The site on this TUDOR domain-containing hypervirulence-associated protein from Penicillium poses a problem of charge. Its strands and loops are rich in carboxylates, interspersed with basic residues and tyrosines, and a binder must compensate for any charged group it takes out of water.

Target: MSDNEVTDKHGNVINYGDYVSTKIRGGTHEGRVEEVITDLQRAEEVGVKNPPKIRFENKDGKMVAHNPGTLEVDETE

Starting antibody Fv: VH: QVQLLQGGAGLLKPSETLSLTCAVYGGLLRGYYWSWIRQPPGKGLEWIGEISSSGTTKYNPSLESRISISVDTSKNQVFLRVRFVTAADTAVYFCSGERARTKGRRGLEIWGQGTMVTVSS VL: DIVMTQSPLSLPVTPGEPASISCRSSQSLQRSNGNSLLVWYLQKPGQAPHLLIYLASNRASGVPGRFSGSGSGTDFTLKISRVEVEDVGVYYCMQSLHRPLTFGQGTKLEIK

Predicted structure:
Amino acid sequence: MSDNEVTDKHGNVINYGDYVSTKIRGGTHEGRVEEVITDLQRAEEVGVKNPPKIRFENKDGKMVAHNPGTLEVDETE
Amino acid sequence: QVQLLQGGAGLLKPSETLSLTCAVYGGLLRGYYWSWIRQPPGKGLEWIGEISSSGTTKYNPSLESRISISVDTSKNQVFLRVRFVTAADTAVYFCSGERARTKGRRGLEIWGQGTMVTVSS
Amino acid sequence: DIVMTQSPLSLPVTPGEPASISCRSSQSLQRSNGNSLLVWYLQKPGQAPHLLIYLASNRASGVPGRFSGSGSGTDFTLKISRVEVEDVGVYYCMQSLHRPLTFGQGTKLEIK
Repeated sequence: MSDNEVTDKHGNVINYGDYVSTKIRGGTHEGRVEEVITDLQRAEEVGVKNPPKIRFENKDGKMVAHNPGTLEVDETE
Repeated sequence: QVQLLQGGAGLLKPSETLSLTCAVYGGLLRGYYWSWIRQPPGKGLEWIGEISSSGTTKYNPSLESRISISVDTSKNQVFLRVRFVTAADTAVYFCSGERARTKGRRGLEIWGQGTMVTVSS
Repeated sequence: DIVMTQSPLSLPVTPGEPASISCRSSQSLQRSNGNSLLVWYLQKPGQAPHLLIYLASNRASGVPGRFSGSGSGTDFTLKISRVEVEDVGVYYCMQSLHRPLTFGQGTKLEIK
């Protein structure tokens, strides 16, 4: 594994285009990864705190950002 | 069921800009990642690039400086532009879609009919 | 870029006989969860490619059961248990692990 790899709660590497999910208060956020944010400069540009963060578009169309360790990568039907 | 209908110019001179359209019927653009793929006559397939459901683009590094992919959600259309074309850009160009909301990666499930583009030598 | 290499490049077959096509990648296509991000397409004469197999072994909707995919990591195989005349065309493997997406050279299946 490379030094810049970011993993979900199960140790799966999270890449652009992966389908991810996490439970939230009152529901679930899920969608395909738009950006894996690992460095402070990029985090500042995007407006997220405490990298690493995973940004994805939720199924309702809203952009969200979550800690990698709260996510599950899902490749099943 | 989703169907793709391609349009755009088929014959170009060197240095011109190639502009192709892909109209999407029976579904919304946001349901898919949209790719452009080309195939020179008698040859294999080359991925040009894609645009995600949220508008993020990824391009083949070999073409990156010359291409742009965009969408018009009000017209339900996807576009490809390739600047400064040469004879090497002569190919059939396909638009294609991968479902954005399915779990797992299904690959490019939906394909347009293809548009033959010829760049004179 | 991940290089995809197919063999054979030309595959003449008698109808009713089996066919087998190999695809190898220059890097592992396997994710931590064991899935390999390998896709197979068929391009029939005069048509756009269409999806046959995804995740190395899953048949796409509407694909006949005579098509099967296998393999993992770097080595993959597409098998046709009994070739039919309608199976003529060029078969492509594609990796979807990294951008740019890359295809094998194609295997032309034709009736001899």

Structures and outcomes alike are computed, with binding judged from predicted complexes rather than measured. Antibody residues are marked HC (heavy chain) or LC (light chain) and numbered sequentially along each chain; unmarked residues are the target's. Each trial modifies the current lead, initially the starting design.

Trial 1 pairs HC E50A with HC S52D, both in CDR-H2, and the predicted binding outlook is negative. HC E50 lies against Y16 and hydrogen-bonds to it, while HC S52 hydrogen-bonds to E34. The variant cannot be placed reliably, but alanine lacks the reach for Y16, and aspartate would put like charge beside E34.

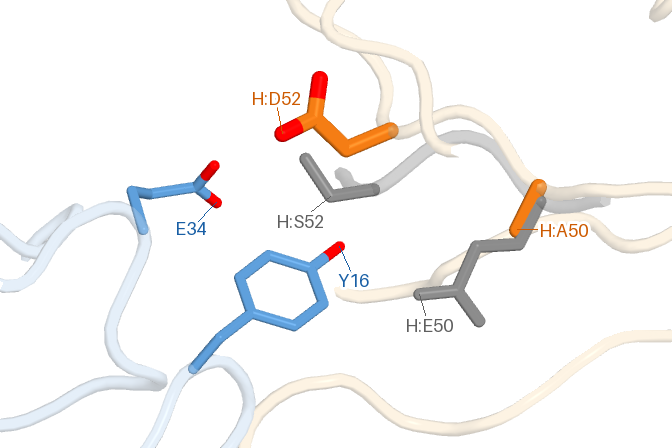
HC S52D and HC E50A near Y16 and E34, laid onto the earlier pose, with old side chains gray, new ones orange and target residues blue. In every panel, a dashed line is a polar contact in that particular model; the text goes by what most predictions agree on, which may be fewer bonds.

Bearing HC R99K (CDR-H3) and LC L37M (CDR-L1), the binder in trial 2 is predicted to bind less strongly. HC R99 hydrogen-bonds to R32 through its backbone, and LC L37 only grazes E75. The new pose is uncertain, and these contacts do not explain why such conservative substitutions hurt.

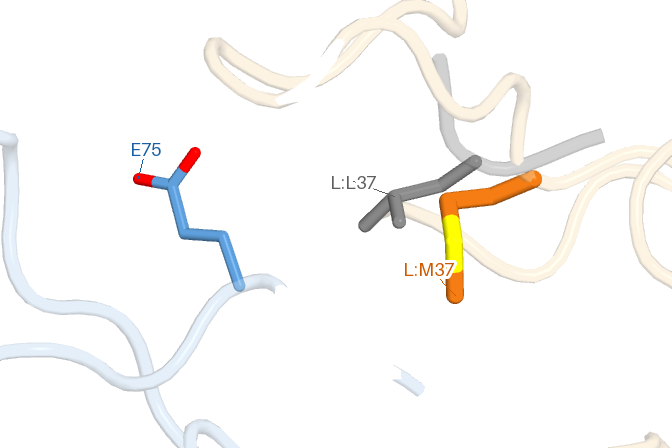
LC L37M beside E75.

Per the model, trial 3's HC S52D and LC L37W probably impair recognition. No dependable pose emerges. Aspartate again replaces a hydrogen-bond partner of E34 with a potentially repulsive charge, and tryptophan may be too bulky near E75.

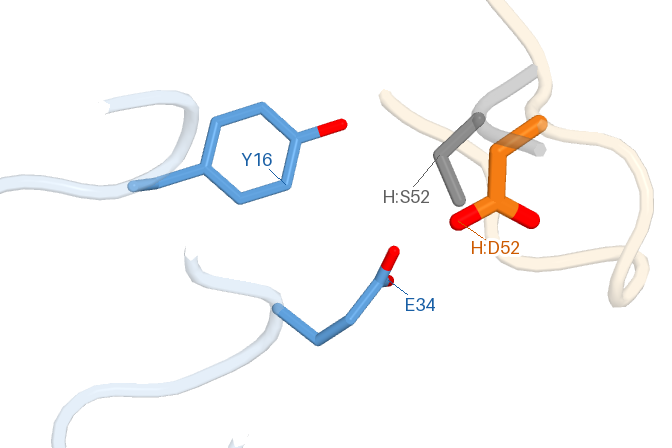
HC S52D with Y16 and E34, laid onto the earlier pose.

For trial 4's variant, HC Y33E (CDR-H1) with LC L37V, predicted affinity declines. The tyrosine rests against Y16 and R32. The variant's placement is unresolved, but glutamate gives up that aromatic surface and brings acid close to E34, while valine shortens a marginal contact.

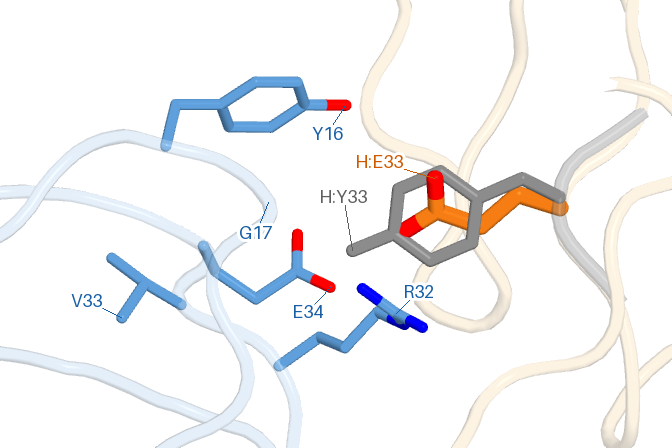
HC Y33E near Y16, R32 and E34, laid onto the earlier pose.

Trial 5 combines HC Y33L and HC S52F, with a strongly positive predicted outlook. Leucine only brushes Y16, but phenylalanine trades the serine's hydrogen bond for packing across Y16, R32 and E34. In effect the aromatic ring moves to CDR-H2, where it plausibly covers the tyrosine and the charged residues' aliphatic stems better. That comes despite losing the HC S53 hydrogen bond to E57 and the HC K103 salt bridge to D74. The pair becomes the current lead.

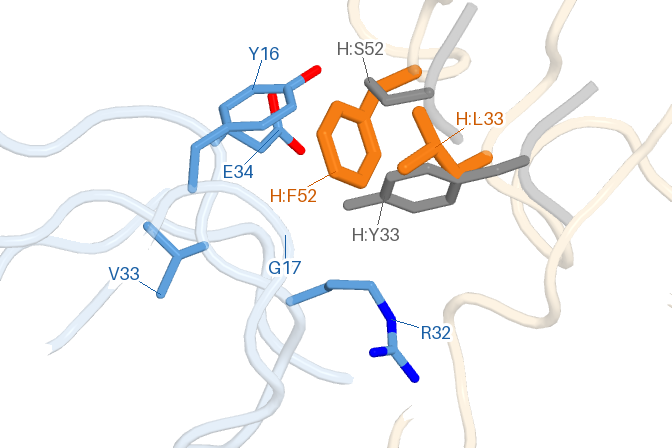
HC S52F and HC Y33L with Y16, R32 and E34.

With HC E98A and HC G104N in CDR-H3, trial 6's binder is expected to bind more strongly. Alanine drops a glancing contact with R32. Asparagine keeps the glycine's backbone hydrogen bond to R32, loses the one to D74, and leans against E77. Nearby, HC R101 forms a salt bridge with E57, and HC K103 regains D74 and pairs backbone to backbone with T76. The loop appears better seated, though either substitution could be responsible. Both enter the current lead.

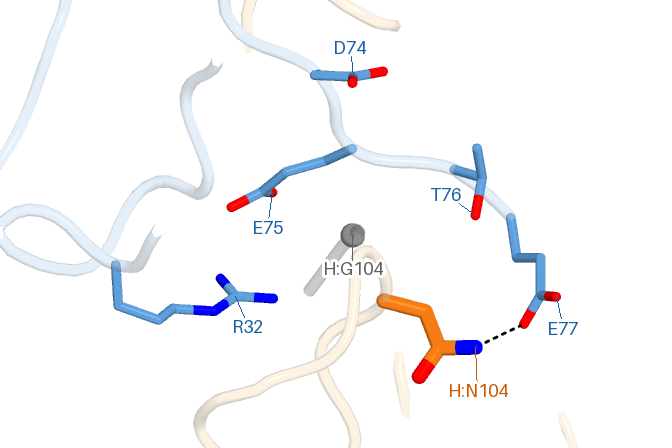
HC G104N with R32 and the stretch from D74 to E77.

In trial 7, the model suggests that HC N104G and LC H98G (CDR-L3) severely impair recognition. LC position 98 has no lasting target contact before or after. HC G104 lets go of R32 and E77, and the loop's salt bridges to E57 and D74 disappear, perhaps because glycine loosens it.

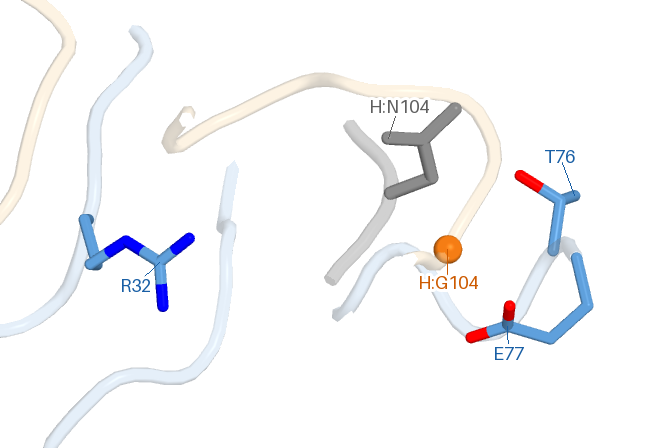
HC N104G with R32, T76 and E77.

For HC S54H (CDR-H2) with HC K103R in trial 8, computed affinity falls sharply. The serine hydrogen-bonds to E34, and the lysine lies against Y19 while pairing with D74. No trustworthy pose results. Arginine preserves the charge, so the shape of either larger side chain is a possible culprit.

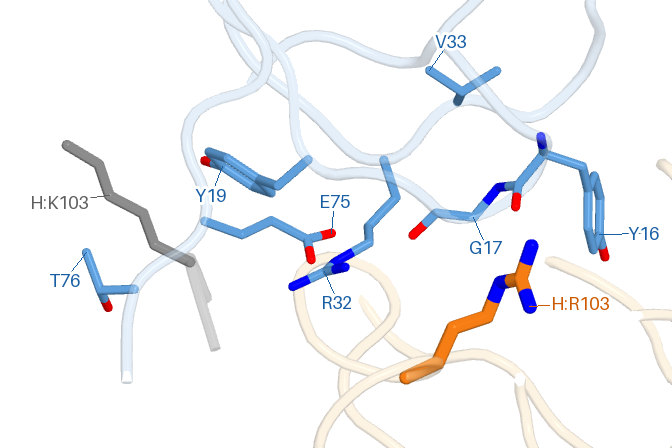
HC K103R near Y19, R32, E75 and T76, laid onto the earlier pose.

Trial 9 brings HC T102I (CDR-H3) and LC R31G (CDR-L1), and the modelled outlook is strongly negative. Isoleucine keeps the threonine's backbone hydrogen bond to R32, but glycine forfeits the arginine's salt bridge to D18, a plausible cost on an acidic surface. The backbone bonds from HC K103 to T76 and HC N104 to R32 also go.

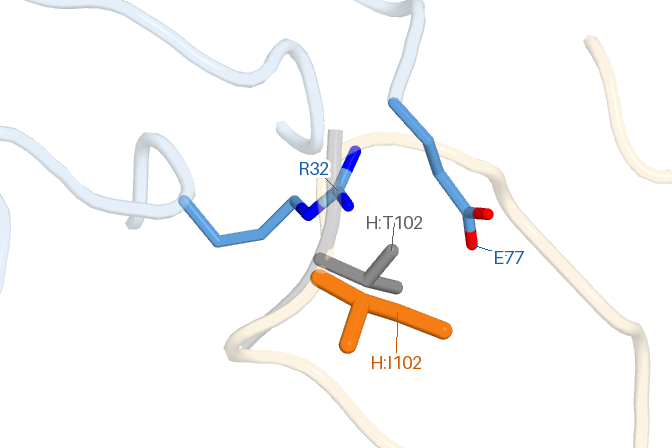
HC T102I with R32 and E77.

Carrying HC K58Y (CDR-H2) and LC R99W (CDR-L3), trial 10's binder is predicted to bind far less strongly. Both new rings contact Y16, as their predecessors did, and the tyrosine adds packing and a hydrogen bond to the E34 backbone. Yet HC F52 leaves R32, and CDR-H3 loses the same backbone bonds as in trial 9. Crowding around Y16, or the lost positive charge, may outweigh the additions.

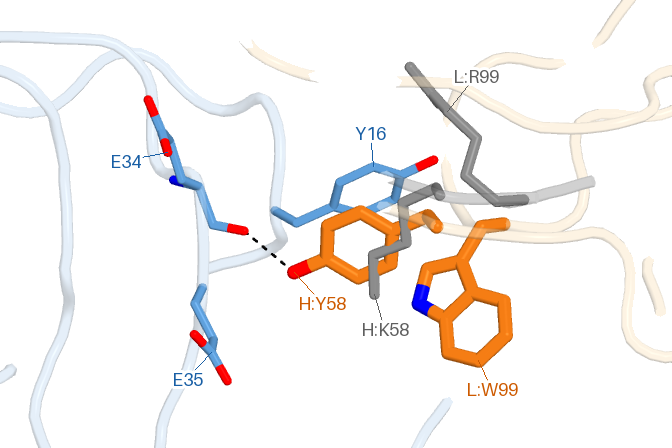
HC K58Y and LC R99W with Y16, E34 and E35.

According to the model, LC R31W and LC L55E (CDR-L2) in trial 11 probably weaken recognition greatly. The pose is indeterminate, but tryptophan cannot replace the salt bridge to D18, and glutamate puts negative charge where leucine rests on E77.

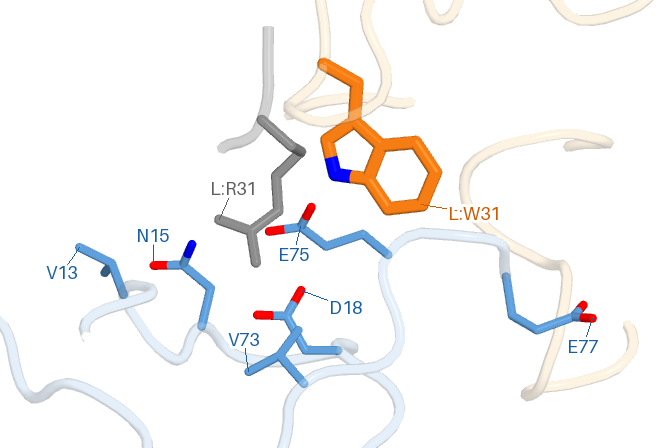
LC R31W near D18, E75 and E77.

For trial 12's HC F52L and HC N104G, expected affinity drops steeply, and the binder finds no convincing placement. Leucine probably covers Y16, R32 and E34 less well than a flat ring, but glycine also removes the side chain touching E77, so the effects cannot be separated.

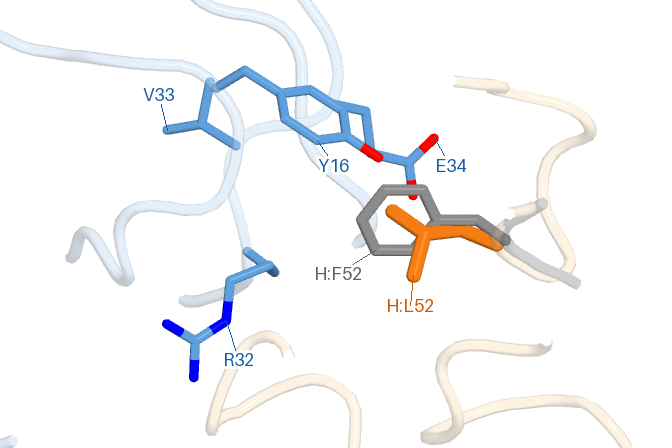
HC F52L with Y16, R32 and E34.

Trial 13 pairs HC R105L (CDR-H3) with LC Y54H (framework), and the predicted outlook is negative. The arginine forms salt bridges with D18 and E75 and hydrogen-bonds to the G17 backbone, despite sitting near R32. Leucine merely touches R32, so relieving that repulsion apparently does not repay the lost polar contacts. Neither residue at LC position 54 steadily engages the target.

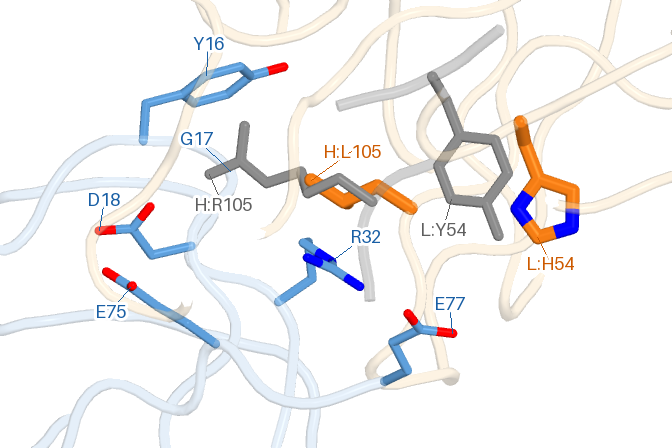
HC R105L and LC Y54H with G17, D18, R32, E75 and E77.

Bearing HC T56E (CDR-H2) and HC N104I, trial 14's binder is expected to bind much more weakly. Glutamate gains salt bridges to R42 and R55, but loses the threonine's hydrogen bond to E34 and approaches the like-charged E35. Isoleucine still touches E77 but loses the backbone bond to R32. New salt bridges evidently need not offset disruption elsewhere.

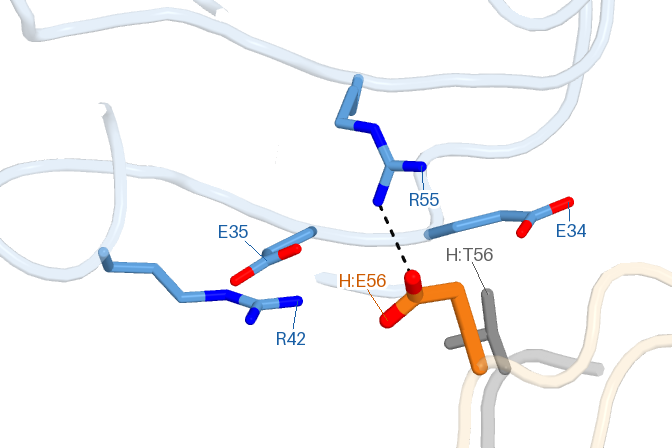
HC T56E among E34, E35, R42 and R55.

Per the model, HC R101F and HC N104D in trial 15 probably leave recognition intact. Phenylalanine exchanges the E57 salt bridge and a hydrogen bond to the K59 backbone for packing along E57, N58 and K59. Aspartate loses touch with E77 but retains the backbone bond to R32, perhaps because it resembles asparagine in shape. With no clear gain, the current lead stays.

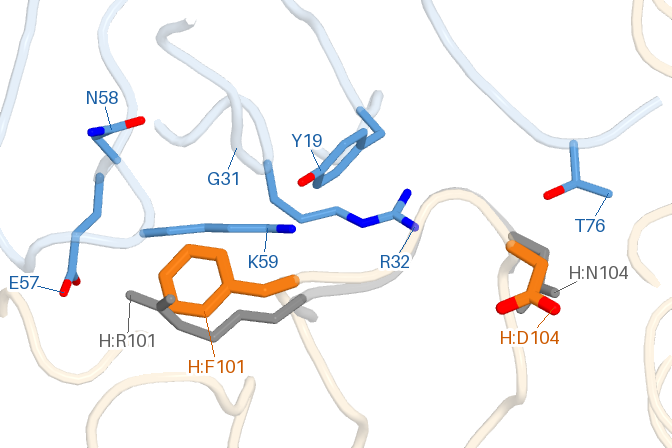
HC R101F and HC N104D with R32, E57, N58 and K59.

For HC N104G with LC H98Q in trial 16, predicted affinity declines markedly. LC position 98 again stays clear of the target. Glycine keeps the R32 bond this time but loses E77, while HC K103 loses its T76 backbone pairing and HC R105 its E75 salt bridge. As in trial 7, this suggests that the side chain at HC position 104 helps organize its neighbors.

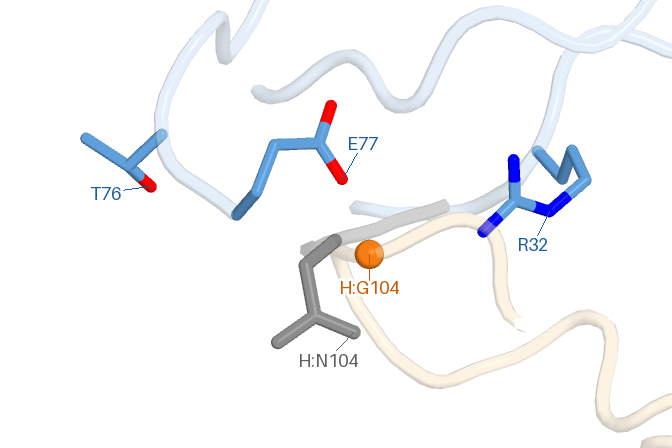
HC N104G beside R32, T76 and E77.

Trial 17 combines HC S54R and HC R105Y, with a strongly negative computed outlook. The new arginine abandons the serine's bond to E34 for a salt bridge to E57, a hydrogen bond to the G61 backbone and contact with M63. Tyrosine retains none of HC R105's contacts, and the CDR-H3 backbone bonds to T76 and, from HC N104, to R32 disappear. Positive charge seems not to be freely transferable across this site.

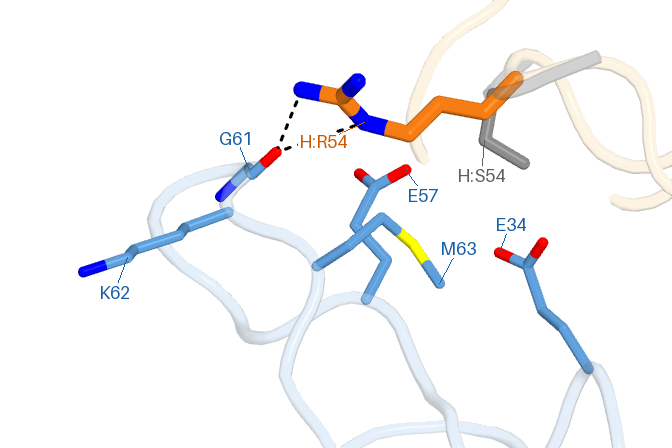
HC S54R with E34, E57, G61 and M63.

The best design is therefore that of trial 6, carrying HC Y33L, HC S52F, HC E98A and HC G104N. It is predicted to bind far better than the start, with moderate confidence in the modelled interface.

Final design: VH: QVQLLQGGAGLLKPSETLSLTCAVYGGLLRGYLWSWIRQPPGKGLEWIGEIFSSGTTKYNPSLESRISISVDTSKNQVFLRVRFVTAADTAVYFCSGARARTKNRRGLEIWGQGTMVTVSS VL: DIVMTQSPLSLPVTPGEPASISCRSSQSLQRSNGNSLLVWYLQKPGQAPHLLIYLASNRASGVPGRFSGSGSGTDFTLKISRVEVEDVGVYYCMQSLHRPLTFGQGTKLEIK

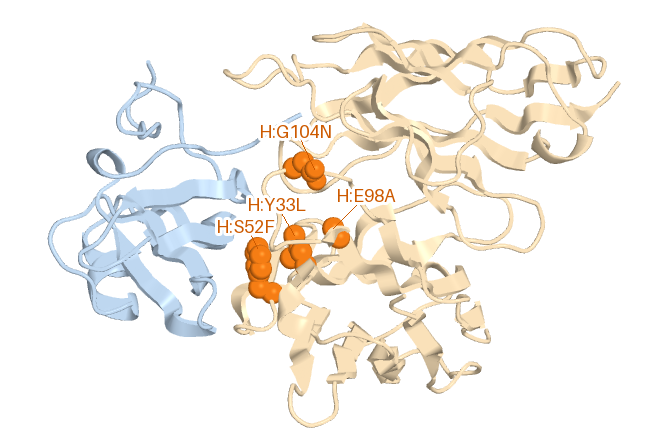
The final complex, with the target pale blue, the binder pale orange and side chains that differ from the start as orange spheres.

Since every substitution came with a partner, the preferences at individual positions are inferences. The predictions favor an aromatic ring at HC position 52, alongside leucine at HC position 33, covering Y16, R32 and E34. Around it, HC E50 hydrogen-bonds to Y16, and the small hydroxyl residues HC S54 and HC T56 serve E34.

They also favor a CDR-H3 whose backbone engages R32 and T76, with a compact polar side chain, asparagine or possibly aspartate, at HC position 104. Basic residues belong opposite specific carboxylates: HC K103 at D74, HC R105 at D18 and E75, and LC R31 at D18. HC position 101 appears to accept either arginine or phenylalanine. The predictions argue against new acids beside E34, extra rings crowding Y16, glycine at HC position 104, and new contacts bought at the expense of CDR-H3's backbone hydrogen bonds.